# Reading substitutions in a minibinder against a VOC domain protein

The target is a VOC domain-containing protein from Bacilli: MIRGIDHIGVTVPDMEQATNFFKEAFAAKVIYDNLSAEDEPKSGKQVEKNLGLKPGTKEMRIRMLAVGNSANIELFQFANVAQQQPVIASDYGLQHVAFYVDDIDKATERFTDAGGKLLSKPNDLSSSAESGSGNQFVYGQAPWGMLIEMISYPAGINYPADSQAKRWTPPK

The starting binder has 83 residues: MEEATEEEKRALREVLAFFRKKAPPEESASAVITALATIANWFRGAPVGEKALEIANEANRKGLSFEELAELIKERIGVEVER

In silico complex, binder last:
């Protein structure tokens, strides 16, 4: 039985700067390092096979973050590989992560103070399912370009009559 | 070799100052790499963004020092990185 999303993986250019961004923007906490600055980097054919890495890629740092009461964020830092720009919303693949925030104005201020860049001011959620007083979203980018959404729906969700599930909402 | 615009150079200086102020002195190179990643994203598709990504990737491959990063930024982008 699948119980849900356990975590998401995020490749970052620098572990400590990325950790500081998540701490400042989203009150993240470090849970543990699976591969710390004091450990030998991991490399070789088995490591390459396990993650589908290009030959010669080194795993330098691996860190698990907690953000509120949700699935965790696993940060990776690699070396000896040419990195690409992160995906934009129109690319195939995982293109953003959303954080539920209680106060979107305060959250966007924290986001920019931490080094993030907002793509717009907050917007009202406008679909029939998501509209309601104070229901808002906004997209921004982490410093390295990871697309991040901040969302709040204090008015709740207007479920259609034929809905087959409830929307999971991070608990307080 | 396409020259960075004055706007692009100003952006890099501002982002460098932002991340270096937040970093302890021993993490100066990390702050520069983060600033380069930021510029690569902000100017995606422009020569300055591609150069910033190339320098960050070179640092990633070679373990470049702050001084080596500053030299590459000056040479390839035309921005002086303050010590």
């Amino acid at each position: 039985m699948i119980r849900g999303i356990d975590h998401i993986g995020v490749t970052v250019p620098d572990m400590e700067q990325a950790t500081n961004f998540f701490k400042e923007a989203f009150a993240a906490k470090v849970i543990y390092d699976n591969l710390s600055a004091e450990d030998e980097p991991k490399s070789g054919k088995q490591v390459e096979k396990n993650l589908g890495l290009k030959p010669g890629t080194k795993e330098m740092r691996i860190r698990m973050l907690a953000v509120g009461n949700s699935a965790n964020i696993e940060l990776f830092q690699f070396a000896n590989v040419a990195q690409q720009q992160p995906v934009i919303a129109s690319d195939y693949g995982l293109q953003h992560v959303a954080f539920y925030v209680d106060d979107i104005d305060k959250a966007t201020e924290r986001f920019t103070d931490a080094g993030g860049k907002l793509l717009s001011k907050p917007n009202d959620l406008s679909s029939s399912a998501e509209s309601g007083s104070g229901n808002q979203f906004v997209y921004g980018q982490a410093p390295w370009g990871m697309l991040i959404e901040m969302i709040s729906y204090p008015a709740g969700i207007n479920y259609p009559a034929d809905s087959q599930a409830k929307r999971w909402t991070p608990p307080k | 070799m396409e020259e960075a615009t004055e706007e692009e150079k100003r952006a890099l200086r501002e982002v460098l100052a932002f991340f270096r102020k937040k970093a302890p002195p021993e993490e100066s190179a990390s702050a520069v790499i983060t600033a380069l990643a930021t510029i690569a994203n902000w100017f995606r598709g422009a020569p300055v963004g591609e150069k910033a990504l190339e320098i960050a990737n070179e640092a990633n491959r070679k373990g470049l020092s702050f001084e080596e990063l500053a030299e590459l930024i000056k040479e390839r982008i035309g921005v002086e990185v303050e010590r």

The site includes the target's helical residues E16, Q17, E24 and A114, the loop at P13 and D14, and the stretches F78 to I88 and Q141 to G145. The binder meets it mainly with helices 1, 2 and 3. All structures and outcomes here are model predictions, so experiments might show something different.

Each variant is made from, and compared with, the best design so far, called the parent sequence.

## L53K

Relative to the parent sequence, would L53K raise or lower binding?

Prediction: Neither; binding is likely about the same, and the substitution is not kept.

On binder helix 3, leucine and lysine both rest against target Q85, plausibly because lysine also offers a hydrocarbon stretch. Binder R44 stops packing against target I88, and binder N57 against target Q83, at no evident cost.

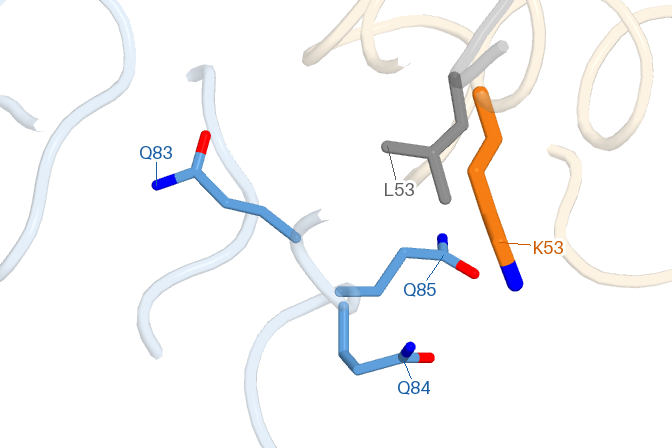
L53K beside target Q83, Q84 and Q85, with the old side chain gray, the new one orange and target residues blue. The close-ups each come from a single predicted structure, whose polar contacts are dashed; the text counts only contacts that most of the models share.

## K22E

Is binding worse or better with K22E?

Prediction: Worse.

K22, on binder helix 1, forms a salt bridge with target E24 and a hydrogen bond to the backbone of target D113. The variant has no reliable modelled placement, but glutamate would presumably repel E24, and its side chain cannot donate that hydrogen bond.

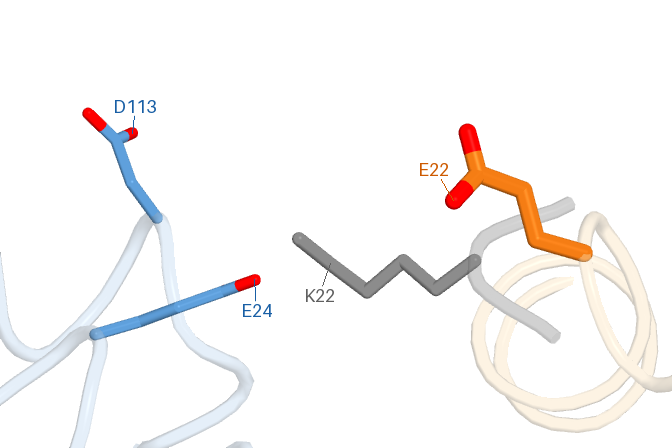
K22E with target E24 and D113.

## F19W, N57E and N60G

Do F19W, N57E and N60G together leave binding intact?

Prediction: No, they impair it.

In the parent, F19 on helix 1 lies against target P143. On helix 3, N57 and N60 both hydrogen-bond to target Q83, and N60 also to the backbone of target F78. The variant's contacts are uncertain. Losing two amides may matter, but their effect cannot be separated from that of the larger ring.

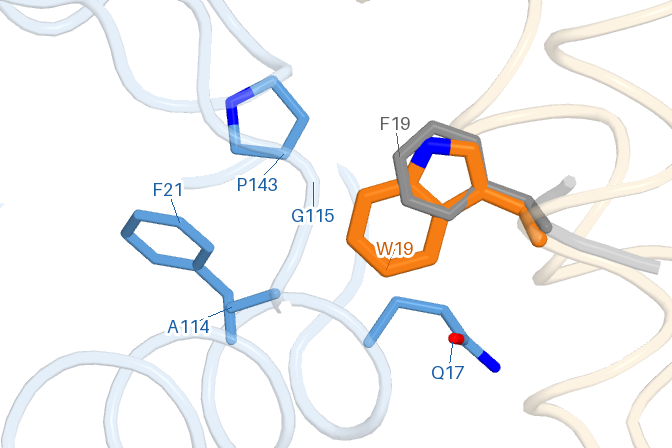
F19W among target Q17, F21, A114, G115 and P143.

## S30F

How would S30F change engagement with the target?

Prediction: It weakens engagement.

S30, on binder helix 2, hydrogen-bonds to target D14. Phenylalanine yields no dependable complex, perhaps because a large nonpolar ring fits badly beside this acidic residue.

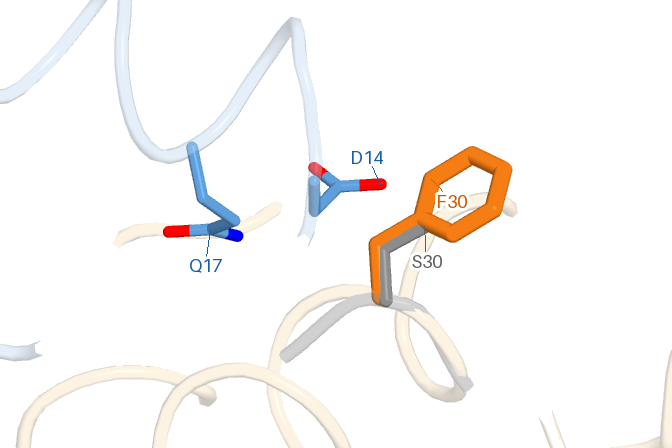
S30F near target D14 and Q17.

## E27P

A colleague asks whether the E27P variant binds more poorly than the parent sequence. What would you say?

Prediction: No, binding is comparable, and the parent stays.

E27, in a binder loop, only grazes target E16 and Q17, and proline makes no lasting contact. There seems to be little to lose here in this parent.

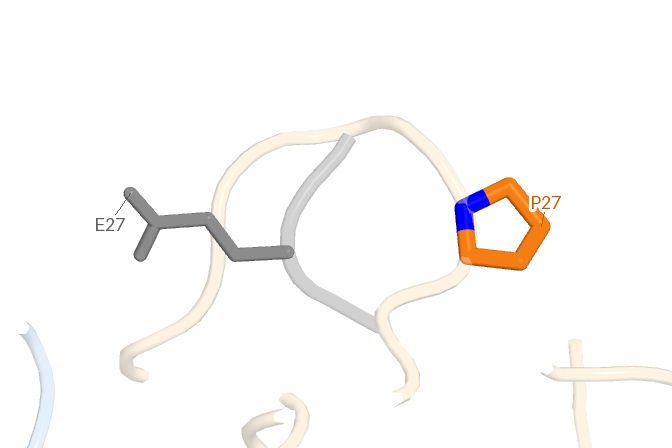
E27P, with the old binder overlaid on the new pose and no target residue close enough to draw.

## A31R

Would you expect A31R to raise or lower binding?

Prediction: Lower it, most likely.

A31, on binder helix 2, just brushes target Q17. Arginine may be too long for the space, although the variant cannot be placed firmly enough to confirm crowding.

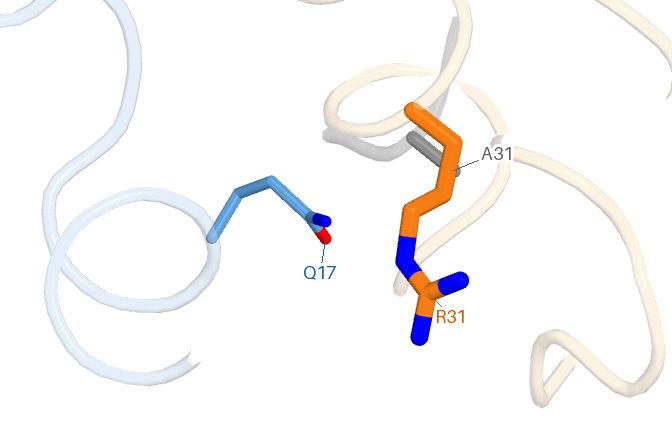
A31R beside target Q17.

## F18N

Is binding better or worse with F18N?

Prediction: Worse.

The ring of F18, on binder helix 1, covers target A114 and G115. The new arrangement is uncertain, but a small polar amide is probably a poor replacement for that broad nonpolar face.

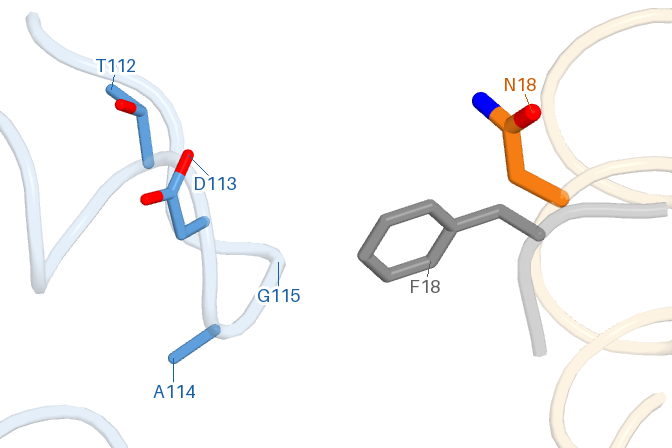
F18N with target T112 through G115.

## F18L, A40W and N41I

Does binding remain intact with F18L, A40W and N41I?

Prediction: No, it is impaired.

Besides F18's packing, the parent has two hydrogen bonds at stake on helix 2: A40's backbone to target Q85, and N41 to target Q141. Leucine removes the ring, tryptophan adds bulk and isoleucine removes the amide. No trustworthy complex emerges, and any of the three could be responsible.

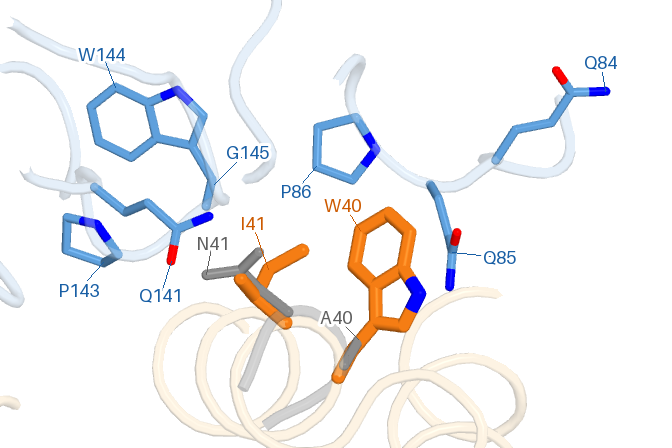
N41I and A40W near target Q84 to P86, Q141 and P143 to G145.

## I73V

What would I73V do to engagement with the target?

Prediction: It leaves engagement about the same and is not kept.

Neither side chain makes steady contact with the target from binder helix 4, which probably explains why trimming one carbon matters little.

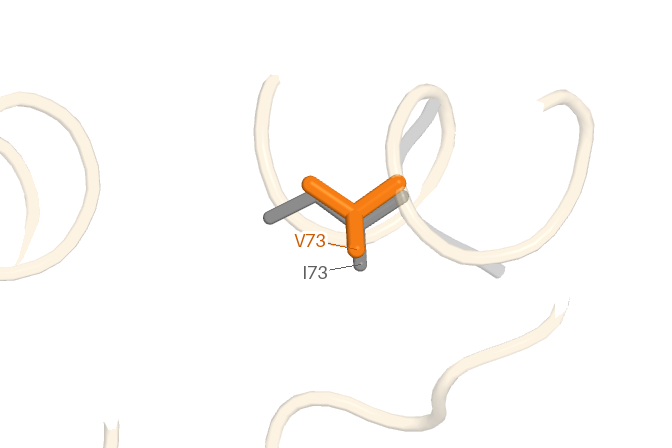
I73V, with no target residue near enough to draw.

## S30G

Your colleague wonders how the S30G variant compares with the parent sequence. What is your opinion?

Prediction: It binds far more strongly and becomes the parent sequence.

Glycine gives up serine's hydrogen bond to target D14 and only skims D14 and Q17. Meanwhile, binder E27 gains packing against target E16 and a hydrogen bond to target Q17. Together with S30F, this suggests that room matters more here than a hydrogen bond: removing the side chain may let the neighboring loop settle closer.

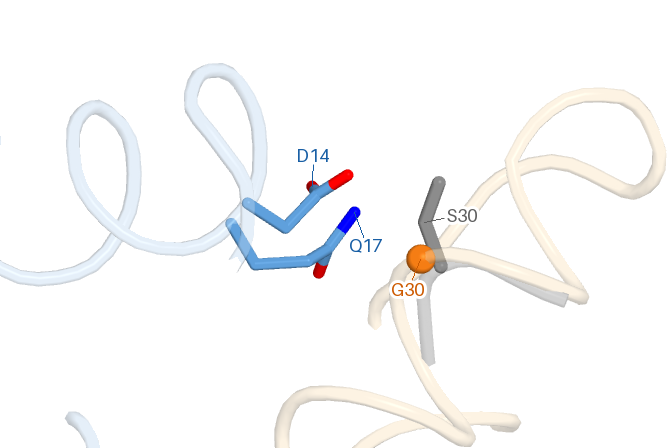
S30G near target D14 and Q17.

## F43Y, A46E and R61L

Would F43Y, A46E and R61L together raise or lower binding?

Prediction: Raise it, most likely, and all three are carried forward.

On binder helix 3, R61 hardly reaches target N80, whereas leucine nestles against N80 and the nonpolar V81. Binder positions 43, on helix 2, and 46, in a loop, have no stable target contact before or after. Leucine offers the visible explanation, but its contribution is not isolated.

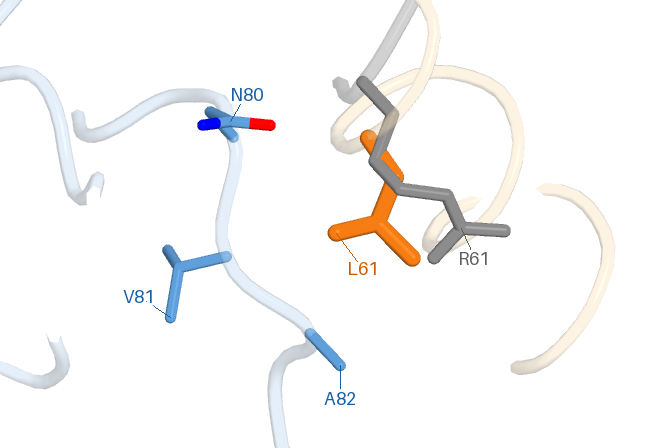
R61L beside target N80, V81 and A82.

## A23R

Does A23R make binding worse or better?

Prediction: Worse.

A23, in a binder loop, lightly touches target Q17. Arginine lies against both target E16 and Q17, but binder E27 loses its hydrogen bond to Q17. The added contact may displace a more useful one.

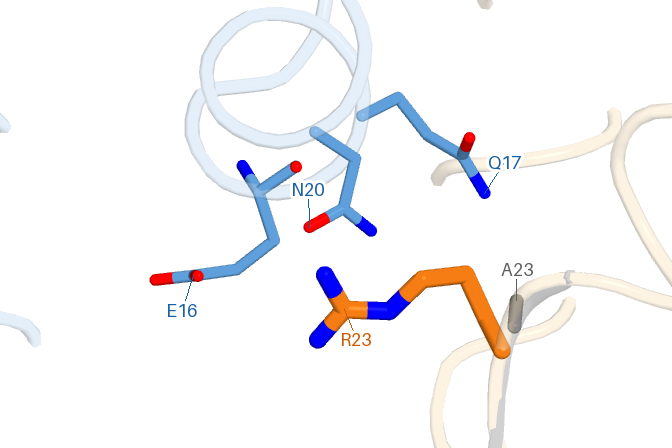
A23R with target E16, Q17 and N20.

## L61V

Does L61V leave binding intact?

Prediction: Yes, essentially untouched, and leucine stays in the parent.

The shorter valine loses contact with target N80 but keeps target V81, suggesting that the nonpolar partner is the more important one.

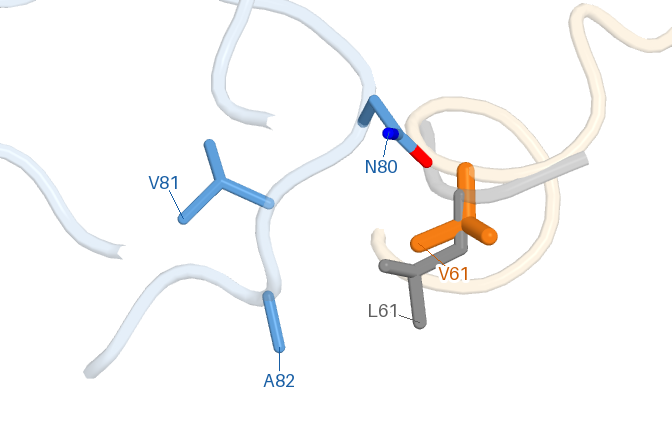
L61V beside target N80, V81 and A82.

## G30S, A37L and N60Q

How would G30S, A37L and N60Q alter engagement?

Prediction: They weaken it greatly.

Serine regains its hydrogen bond to target D14, while binder E27 loses its bond to target Q17. On helix 2, L37 touches target P13 and W144 as alanine does, but binder I33 loses P13.

In the parent, N60 hydrogen-bonds to the target backbone at F78, N80 and V81; the longer glutamine bonds to the backbone of target P13 instead. Undoing S30G and losing this network are both plausible costs, in unknown proportions.

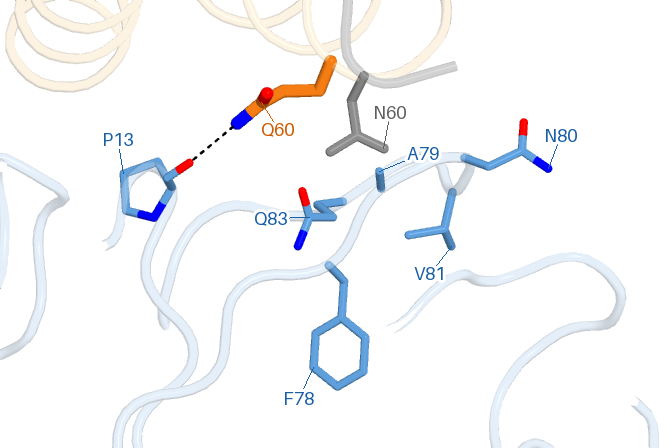
N60Q among target P13, F78 to V81 and Q83.

## A29K

Asked whether the A29K variant binds more poorly than the parent sequence, how would you answer?

Prediction: No, it binds more strongly and becomes the parent sequence.

Neither alanine nor lysine holds a target contact at this position on binder helix 2, so the contacts do not explain the gain.

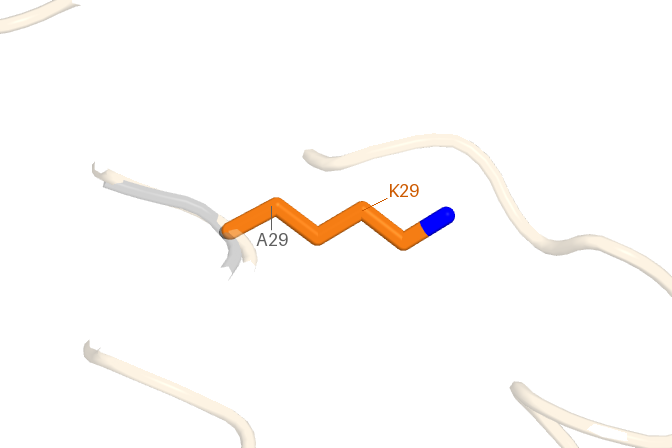
A29K, with no target residue close enough to show.

## A37Y

Should A37Y be expected to raise or lower binding?

Prediction: Lower it, most likely.

Tyrosine keeps alanine's contacts with target P13 and W144 and adds target Q83, yet binder I33 no longer meets P13. The same loss occurs in the variant containing A37L, so bulk here may hold helix 2 away from the target.

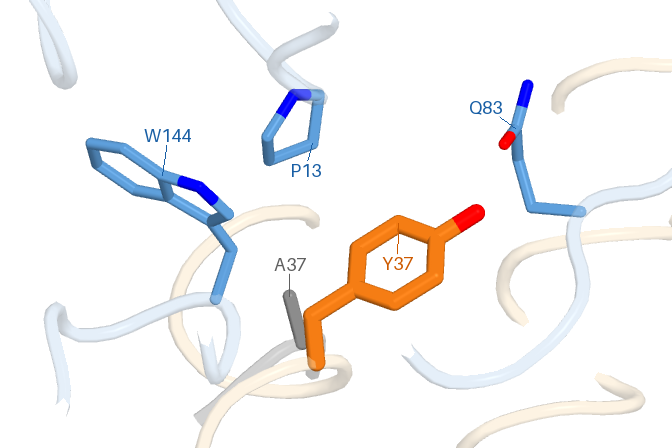
A37Y with target P13, Q83 and W144.

## A23N, N41S and L61M

Is binding worse or better with A23N, N41S and L61M?

Prediction: Worse.

Binder N23 gains a hydrogen bond to target Q17 as binder E27 loses its own. Serine replaces N41's bond to target Q141 and packing against target G145 with glancing contacts. Methionine keeps target N80 and V81 but loses A82, which leucine reaches in this parent. A new backbone hydrogen bond between binder T38 and target P143 apparently does not compensate, and no single substitution can be blamed.

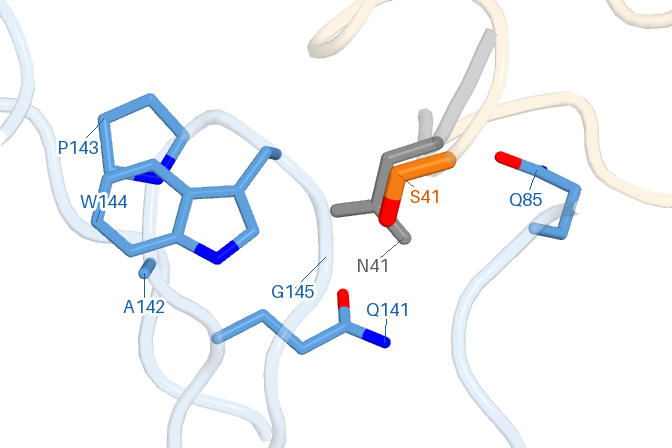
N41S near target Q85 and Q141 through G145.

## The resulting design

The best design carries A29K, S30G, F43Y, A46E and R61L. It is predicted to bind far better than the start, with a confidently modelled interface.

Its sequence is: MEEATEEEKRALREVLAFFRKKAPPEESKGAVITALATIANWYRGEPVGEKALEIANEANLKGLSFEELAELIKERIGVEVER

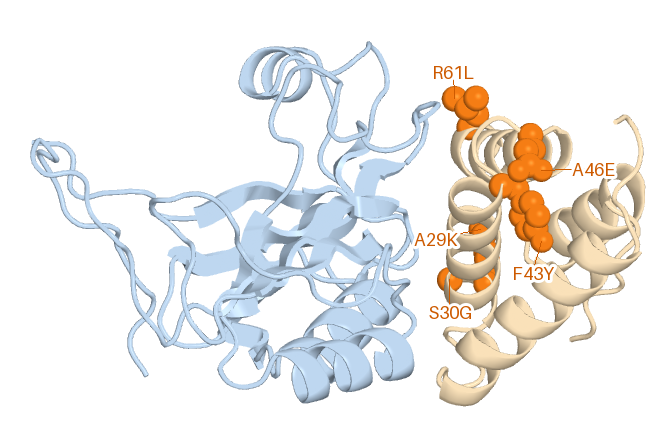
The whole final complex, with the target pale blue, the binder pale orange and side chains that differ from the start as orange spheres.

## What this target wants

On binder helix 1, the predictions favor phenylalanine at 18 over target A114 and G115, and a positive charge at 22 facing target E24. On helix 2 they favor small residues: glycine at 30, and alanine at 31 and 37. On helix 3, either leucine or valine at 61 suits target V81. Lysine at binder position 29 is also favored, for no visible reason.

The modelled interface also rests on binder F19 against target P143, and on the hydrogen-bonding binder asparagines 41, 57 and 60, although these are changed only in combinations. Binder T38 and R44 hydrogen-bond to the target backbone but are never varied.

The predictions disfavor a small polar residue at binder position 18, an acid at 22, and bulk at 23, 30, 31 or 37, even when the larger side chain touches more of the target.